# Design review: a minibinder for a bulb-type lectin domain protein

The target was a bulb-type lectin domain-containing protein from Burkholderiales.

Target sequence: MSSIVIFSELGEVKIVDEPNYTFGSQDNVQRYTQEENLQPQYTPTSTHGVFLNGAPVVVFGAPGGCSSVHTHSALILNSKLFLAVGDSVVCFSLNDLKLSWASVVDEATCFGIYYESKRMALISHGELDVARLDKNGKILWSSSGADIFSEGFRLEEEYIVVTDFNQRNYRFNYETGVSV

Starting binder sequence: MRFEEFRPRPGEDREEFVKEFYAEYADYLEELAEEYGLTLGEVRRLANKYAKPYTFEEFEEALREKARSR

A model of the two together, with the target as the first chain:
Amino acid sequence: MSSIVIFSELGEVKIVDEPNYTFGSQDNVQRYTQEENLQPQYTPTSTHGVFLNGAPVVVFGAPGGCSSVHTHSALILNSKLFLAVGDSVVCFSLNDLKLSWASVVDEATCFGIYYESKRMALISHGELDVARLDKNGKILWSSSGADIFSEGFRLEEEYIVVTDFNQRNYRFNYETGVSV
Amino acid sequence: MRFEEFRPRPGEDREEFVKEFYAEYADYLEELAEEYGLTLGEVRRLANKYAKPYTFEEFEEALREKARSR
Repeated sequence: MSSIVIFSELGEVKIVDEPNYTFGSQDNVQRYTQEENLQPQYTPTSTHGVFLNGAPVVVFGAPGGCSSVHTHSALILNSKLFLAVGDSVVCFSLNDLKLSWASVVDEATCFGIYYESKRMALISHGELDVARLDKNGKILWSSSGADIFSEGFRLEEEYIVVTDFNQRNYRFNYETGVSV
Repeated sequence: MRFEEFRPRPGEDREEFVKEFYAEYADYLEELAEEYGLTLGEVRRLANKYAKPYTFEEFEEALREKARSR
């Protein structure tokens, strides 16, 4: 079972993997104040719970490839939680405990969410695509490769670097997503 | 192996699953790539693209469609 803890100006945020959580069930071991099944027409393959200062405030479910909770599953900017779950990234306001937006960023799985502060660039690392989102969750660009992006991801000063299953490196321009 | 066995399970670490799975089943995916005239990367991307309700028939149709569009 995996979890991460991030400190925010509103307190401690804990993200936990909830692989057996069932939306709408009274039999869940952990209960949350809010349930957000992001694409309810599908059976969720990933579920992640959020605690604020020890209180279970929301659980998110998404389809796609199942994802776990790790260091790059979430980040916090200005009291907003950005969380990768299944094929999606969500933005959840910690100030009012409401979902601000949810965006499907990959046709398979979002592995992680990143922020490059110089450009204020919100970048998602997906199994099939790397994408940049604006502050409202709109995808500004999305870029793919010849294979799945399973072999490494990092933000460098001038470009985004991802490595595919065949060990091919891709360098994407932050503003355009074009390979350089 | 059948495509239904590629489905993600709830709570499984997806990134680790795909590395282990594609290493273990490389010969099968090479046969599919050869059969449909696709690269292994194209086959792997299609196998993962259909994470929502997805059967072997749907995967195989995606392979055929990709092959036709080349």

All structures and binding effects described here were predicted by computation, not measured in experiments.

## Step 1: Glu15, Asp27 and Lys66

Changing the binder's glutamate 15 to glutamine, aspartate 27 to glutamate and lysine 66 to leucine weakened the modelled interaction. The starting design remained the reference, the best design so far and the basis for the next changes.

In helix 1, Gln15 lay against target Phe111 as the glutamate had, while positions 27 and 66 had no lasting contact before or after. Binder Arg14 lost its packing with target Gly65 and Thr109, and binder Pro53 left target Tyr42, suggesting an indirect effect.

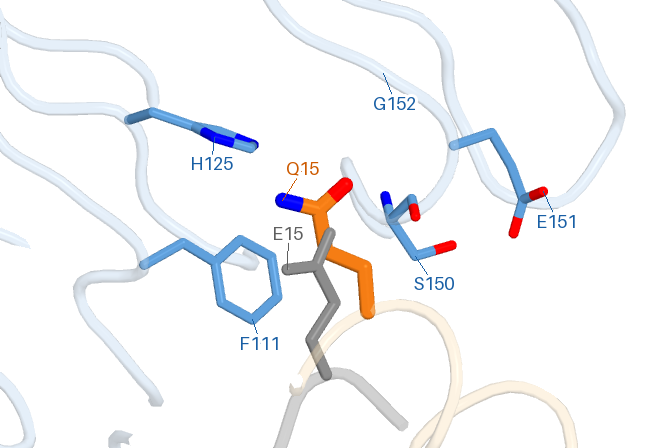
Glutamate 15 to glutamine near target Phe111 and Ser150, with the old side chain gray, the new one orange and target residues blue. Throughout, dashed lines are the polar contacts of just the one model drawn; the description keeps to bonds found in a majority of the models.

## Step 2: Gly11, Val18 and Gly41

Glycine 11 to asparagine, valine 18 to arginine and glycine 41 to tryptophan together brought a large predicted loss. The variant could not be placed reliably on the target. In the reference, binder Val18 rested on target Ile148, and Gly41 in helix 2 grazed target Ala146 and Asp147. A charge against a hydrophobic side chain, or a bulky ring in place of glycine, could each have been disruptive, as could the loop change at position 11.

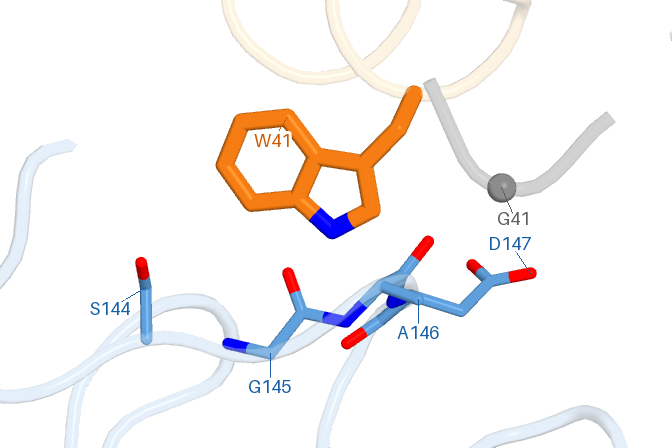
Glycine 41 to tryptophan beside target Ser144, Gly145, Ala146 and Asp147.

## Step 3: Lys19 and Lys49

With lysine 19 to histidine and lysine 49 to histidine, the modelled interaction became much weaker, and no dependable binding arrangement emerged. Binder Lys49 in helix 2 had formed a salt bridge with target Glu107, while Lys19 only brushed the target around Glu151. Histidine is shorter and mostly uncharged at neutral pH, so it was probably a poor partner for these acids.

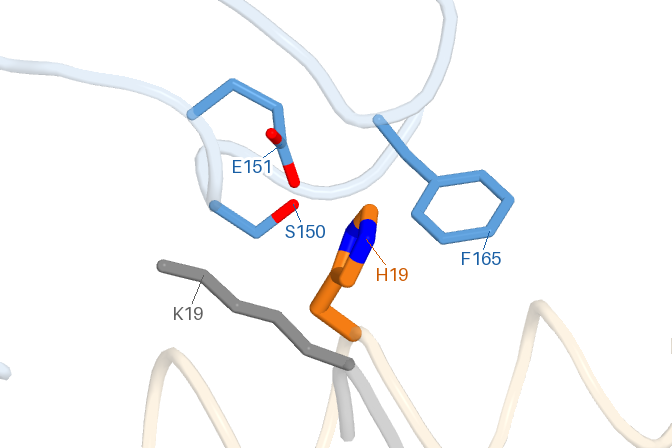
Lysine 19 to histidine near target Ser150, Glu151 and Phe165.

## Step 4: Gly11 and Lys52

The changes glycine 11 to serine and lysine 52 to valine gave a large predicted loss. From a binder loop, Lys52 had lain against target Tyr42 and Pro63 and paired with target Asp87. Short, uncharged Val52 reached only target Gly64, and binder Pro53 also came away from Tyr42. Position 11 stayed at the fringe, making the missing lysine the likelier cause, though it was not tested alone.

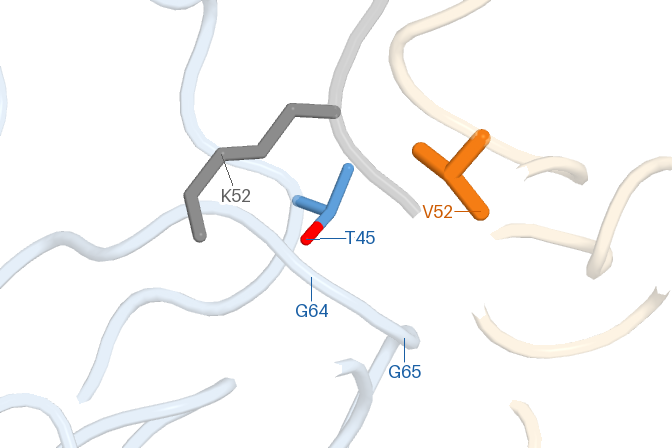
Lysine 52 to valine near target Thr45, Gly64 and Gly65, with the old binder overlaid on the new pose.

## Step 5: Arg14, Gly41 and Arg44

Arginine 14 to isoleucine, glycine 41 to lysine and arginine 44 to isoleucine greatly weakened the modelled interaction. The arginines had formed salt bridges with target Glu127 and Asp147, respectively, which isoleucine cannot do. The binder shifted, and its Arg45 lost hold of target Leu128 and Asp147. New salt bridges joined binder Lys41 to target Asp129 and binder Lys19 to target Glu151, but apparently did not compensate.

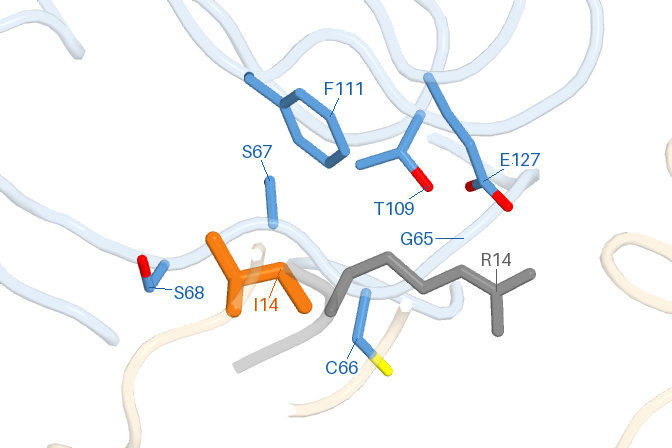
Arginine 14 to isoleucine among target Cys66, Thr109, Phe111 and Glu127.

## Step 6: Glu15, Ala23 and Ala51

This step combined glutamate 15 to glutamine, alanine 23 to leucine and alanine 51 to glycine, and the predicted loss was large. Binder Gln15 still met target Phe111, and Leu23 found no stable partner. Without its methyl group, binder position 51 no longer touched target Gly64, and nearby Pro53 lost target Tyr42. Glycine may have loosened this loop, a cost that new hydrogen bonds from binder Arg14 and Arg45 did not seem to offset.

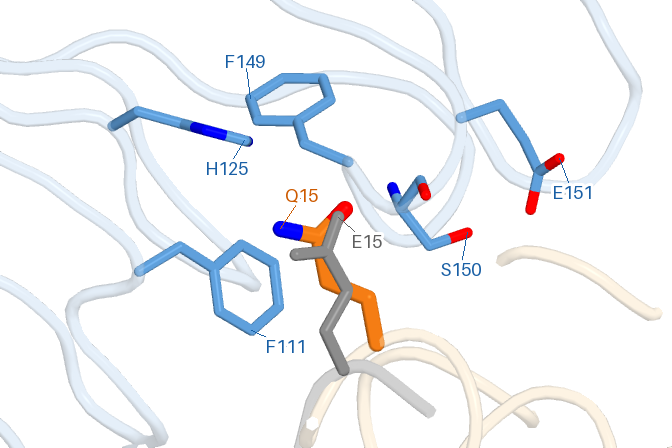
Glutamate 15 to glutamine with target Phe111, His125 and Ser150.

## Step 7: Glu5, Pro8 and Ala51

After glutamate 5 to arginine, proline 8 to arginine and alanine 51 to serine, the modelled interaction was weaker. Binder Pro8 had rested on target Gly65 and Cys66, whereas Arg8 met Cys66 and Ser68 and hydrogen-bonded to the target's Ser67 backbone. Position 5 stayed out of contact. The cost may have arisen in the loop after helix 2, where binder Ser51 missed target Gly64, binder Lys52 lost its salt bridge to target Asp87, and both Lys52 and Pro53 left target Tyr42.

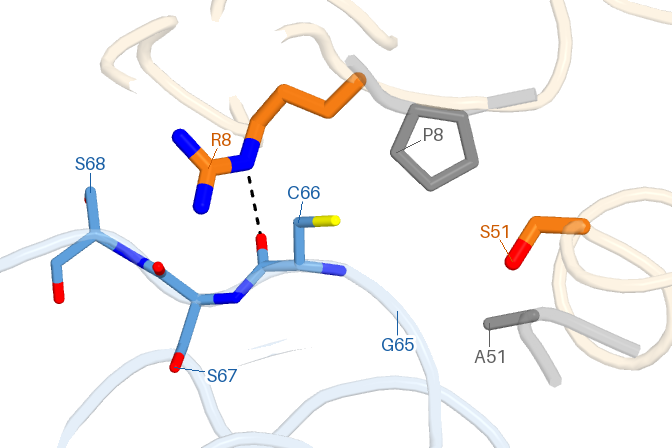
Proline 8 to arginine and alanine 51 to serine with target Gly65 through Ser68, the old binder overlaid on the new pose.

## Step 8: Arg45 and Asn48

Two changes in helix 2, arginine 45 to leucine and asparagine 48 to glutamate, produced a predicted loss. Binder Leu45 kept contact with target Asp147 and Ile148 but could not reproduce the arginine's hydrogen bond to the target's Leu128 backbone. Binder Asn48 had hydrogen-bonded to target Glu127, and Glu48 instead placed a negative charge beside that acid, probably adding repulsion.

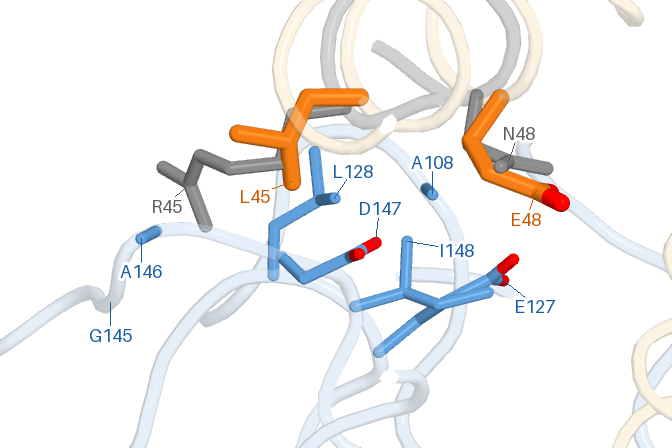
Arginine 45 to leucine and asparagine 48 to glutamate near target Glu127, Leu128, Asp147 and Ile148.

## Step 9: Lys49 and Ala51

Lysine 49 to arginine, paired with alanine 51 to glutamate, left the modelled interaction far weaker and the binder's placement uncertain. Arginine retained the charge that had complemented target Glu107, though in a different shape. Glutamate may have been too large or too acidic for the spot where binder Ala51 met target Gly64. The two effects could not be separated.

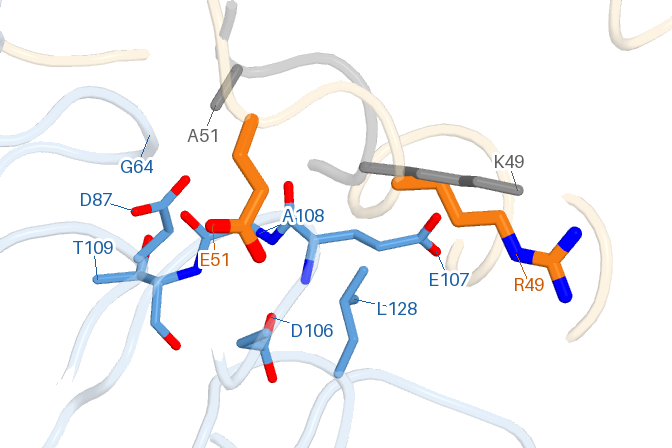
Alanine 51 to glutamate and lysine 49 to arginine near target Gly64, Asp87 and Glu107, with the variant overlaid on the reference pose.

## Step 10: Asp13 and Arg44

Changing aspartate 13 to leucine and arginine 44 to glutamine led to a large predicted loss, with no trustworthy complex to inspect. Binder Asp13 had only skimmed target Cys66 and Ser68, whereas Arg44 had paired with target Asp147 and lain against target Ile148 and Phe165. Removing that positive charge was a plausible cause, consistent with step 5.

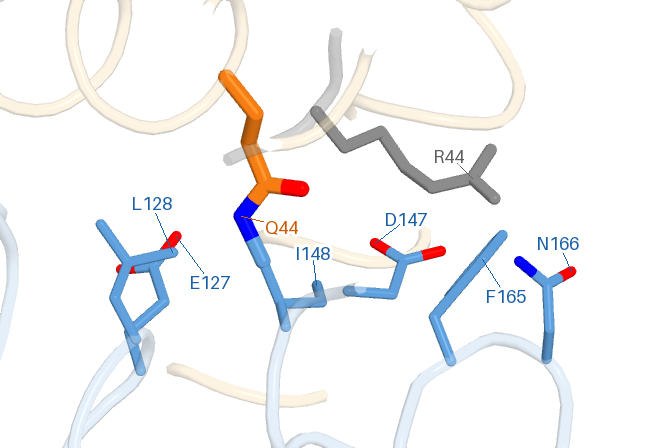
Arginine 44 to glutamine beside target Asp147, Ile148 and Phe165.

## Step 11: Glu15, Tyr22 and Asn48

With glutamate 15 to methionine, tyrosine 22 to leucine and asparagine 48 to serine, the modelled interaction became stronger. All three changes were carried into the new reference.

Binder Met15 kept the contact with target Phe111 and added target Ser150. Its flexible, nonpolar side chain may have suited the aromatic ring better than glutamate or glutamine. Binder Leu22 covered target Ile148 and Phe165 as tyrosine had, and the smaller Ser48 preserved the hydrogen bond to target Glu127. Elsewhere, binder Asp13 and Arg14 gained hydrogen bonds to target Ser68 and Thr109, respectively, although some packing disappeared, including binder Lys52 against target Tyr42. No single change could be credited.

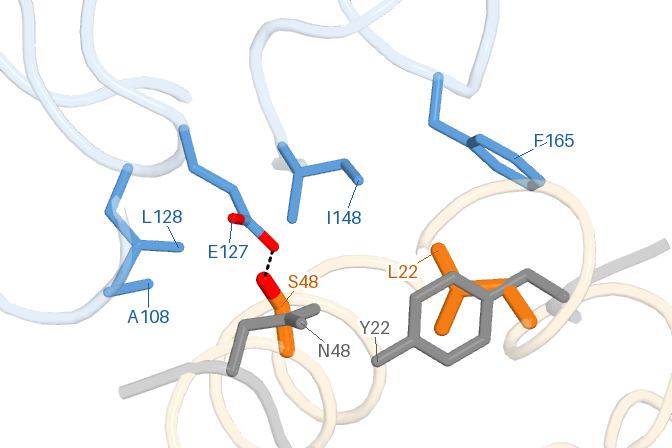
Asparagine 48 to serine and tyrosine 22 to leucine with target Glu127, Leu128, Ile148 and Phe165.

## Step 12: Glu12, Glu42 and Arg44

Glutamate 12 to serine, glutamate 42 to phenylalanine and arginine 44 to isoleucine resulted in a large predicted loss. Binder positions 12 and 42 had been marginal at the interface, but Ile44 gave up the salt bridge to target Asp147 and the packing with target Phe165. The binder moved, and its Leu22 separated from target Ile148. This again suggested that Arg44 helped hold the binder in position.

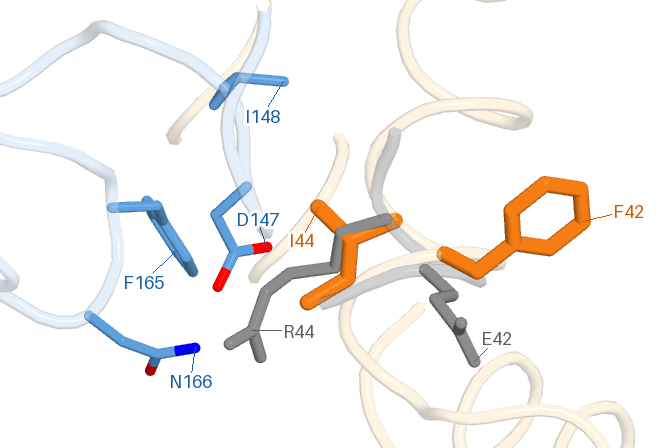
Arginine 44 to isoleucine and glutamate 42 to phenylalanine with target Asp147, Ile148 and Phe165.

## Step 13: Pro10, Gly11 and Asp13

In the loop before helix 1, proline 10 to phenylalanine, glycine 11 to histidine and aspartate 13 to serine made the modelled interaction much weaker. Neither new ring settled on the target, and Ser13 lacked the aspartate's hydrogen bond to target Ser68. Binder Arg45 exchanged a hydrogen bond to target Ser144 for one to the target's Asp147 backbone. These modest differences hardly explained so large an effect; replacing proline and glycine may also have disturbed the loop's shape.

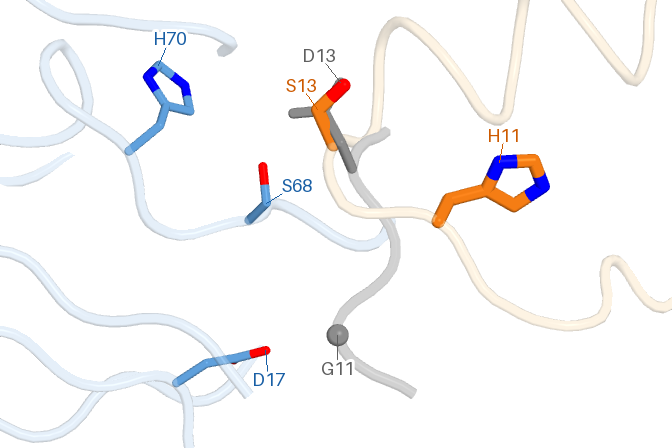
Aspartate 13 to serine and glycine 11 to histidine near target Asp17, Ser68 and His70.

## Step 14: Gly41 and Lys49

For glycine 41 to isoleucine with lysine 49 to glycine, the predicted loss was large. Binder Ile41 made fuller contact with target Ala146 and Asp147, but Gly49 forfeited the salt bridge to target Glu107. Between them, binder Arg45 lost its hydrogen bond to target Leu128 and its packing with target Asp147 and Ile148. Added bulk may have displaced Arg45, and the new glycine may have destabilized helix 2.

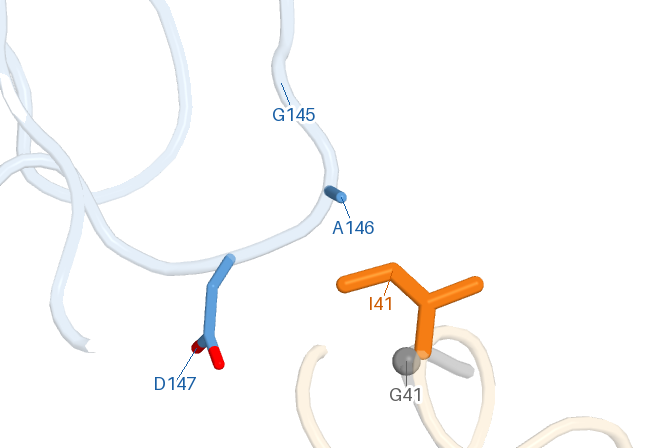
Glycine 41 to isoleucine beside target Gly145, Ala146 and Asp147, with the old binder overlaid on the new pose.

## Step 15: Glu5 and Tyr28

Glutamate 5 to aspartate and tyrosine 28 to glutamate brought a predicted gain, and both were kept. Neither position had a lasting target contact before or after, so direct contacts did not explain the result. Binder Arg45 gained a hydrogen bond to the target's Gly145 backbone, and binder Ala51 settled against target Gly64 and Ala108, possibly through a subtle adjustment of the binder's fold.

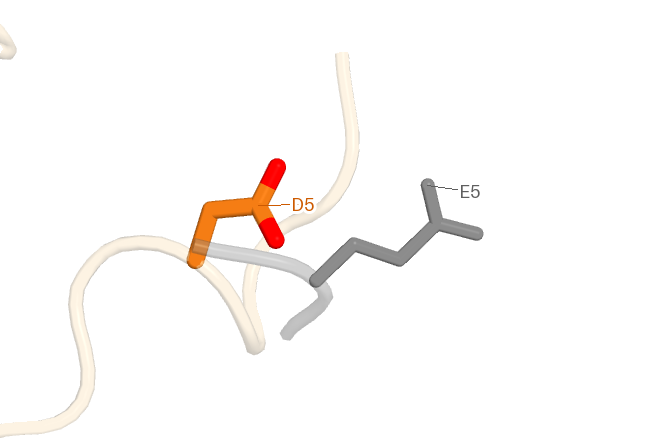
Glutamate 5 to aspartate, with the old binder overlaid on the new pose and no target residue near enough to draw.

## The final design and what the predictions favored

The design from step 15 was the best overall, with a much stronger modelled interaction than the start and a confidently predicted interface. It carried glutamate 5 to aspartate, glutamate 15 to methionine, tyrosine 22 to leucine, tyrosine 28 to glutamate and asparagine 48 to serine.

Final binder sequence: MRFEDFRPRPGEDRMEFVKEFLAEYADELEELAEEYGLTLGEVRRLASKYAKPYTFEEFEEALREKARSR

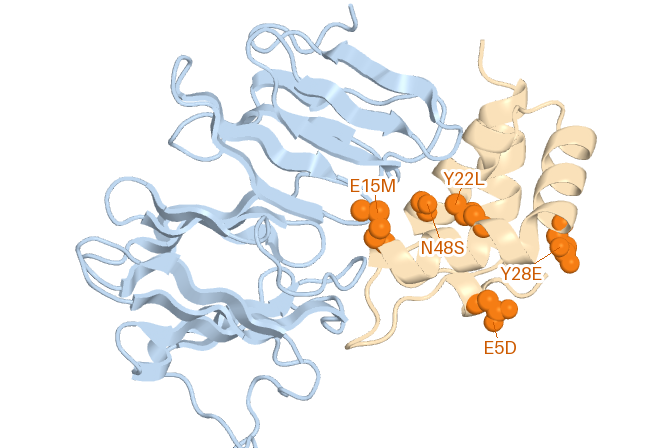
The final complex, with the target pale blue, the binder pale orange and side chains that differ from the start as orange spheres.

Because changes always came in groups, preferences at single positions remained inferences. Above all, the predictions favored long, positive side chains facing the target's acids. Binder Arg14 paired with target Glu127, and likewise Lys19 with Glu151, Arg44 with Asp147, Arg45 with Asp129, Lys49 with Glu107 and Lys52 with Asp87. Arg14 and Arg45 also hydrogen-bonded to the target's backbone.

Alongside these charges, the predictions favored a nonpolar face on helix 1, with binder Met15 on target Phe111, Val18 on target Ile148, and Leu22 across target Ile148 and Phe165. They also favored a neutral hydrogen-bonding residue at binder position 48, aspartate at 13 beside target Ser68, and alanine at 51 against target Gly64.

The binder changes to avoid, judging by the predicted losses, were removing the interface's positive charges, placing an acid at 48 or 51 or a charge at 18, adding bulk at Gly41, and replacing the prolines or Gly11 in the loop before helix 1. New contacts did not rescue any variant that gave up Arg44, Lys49 or Lys52.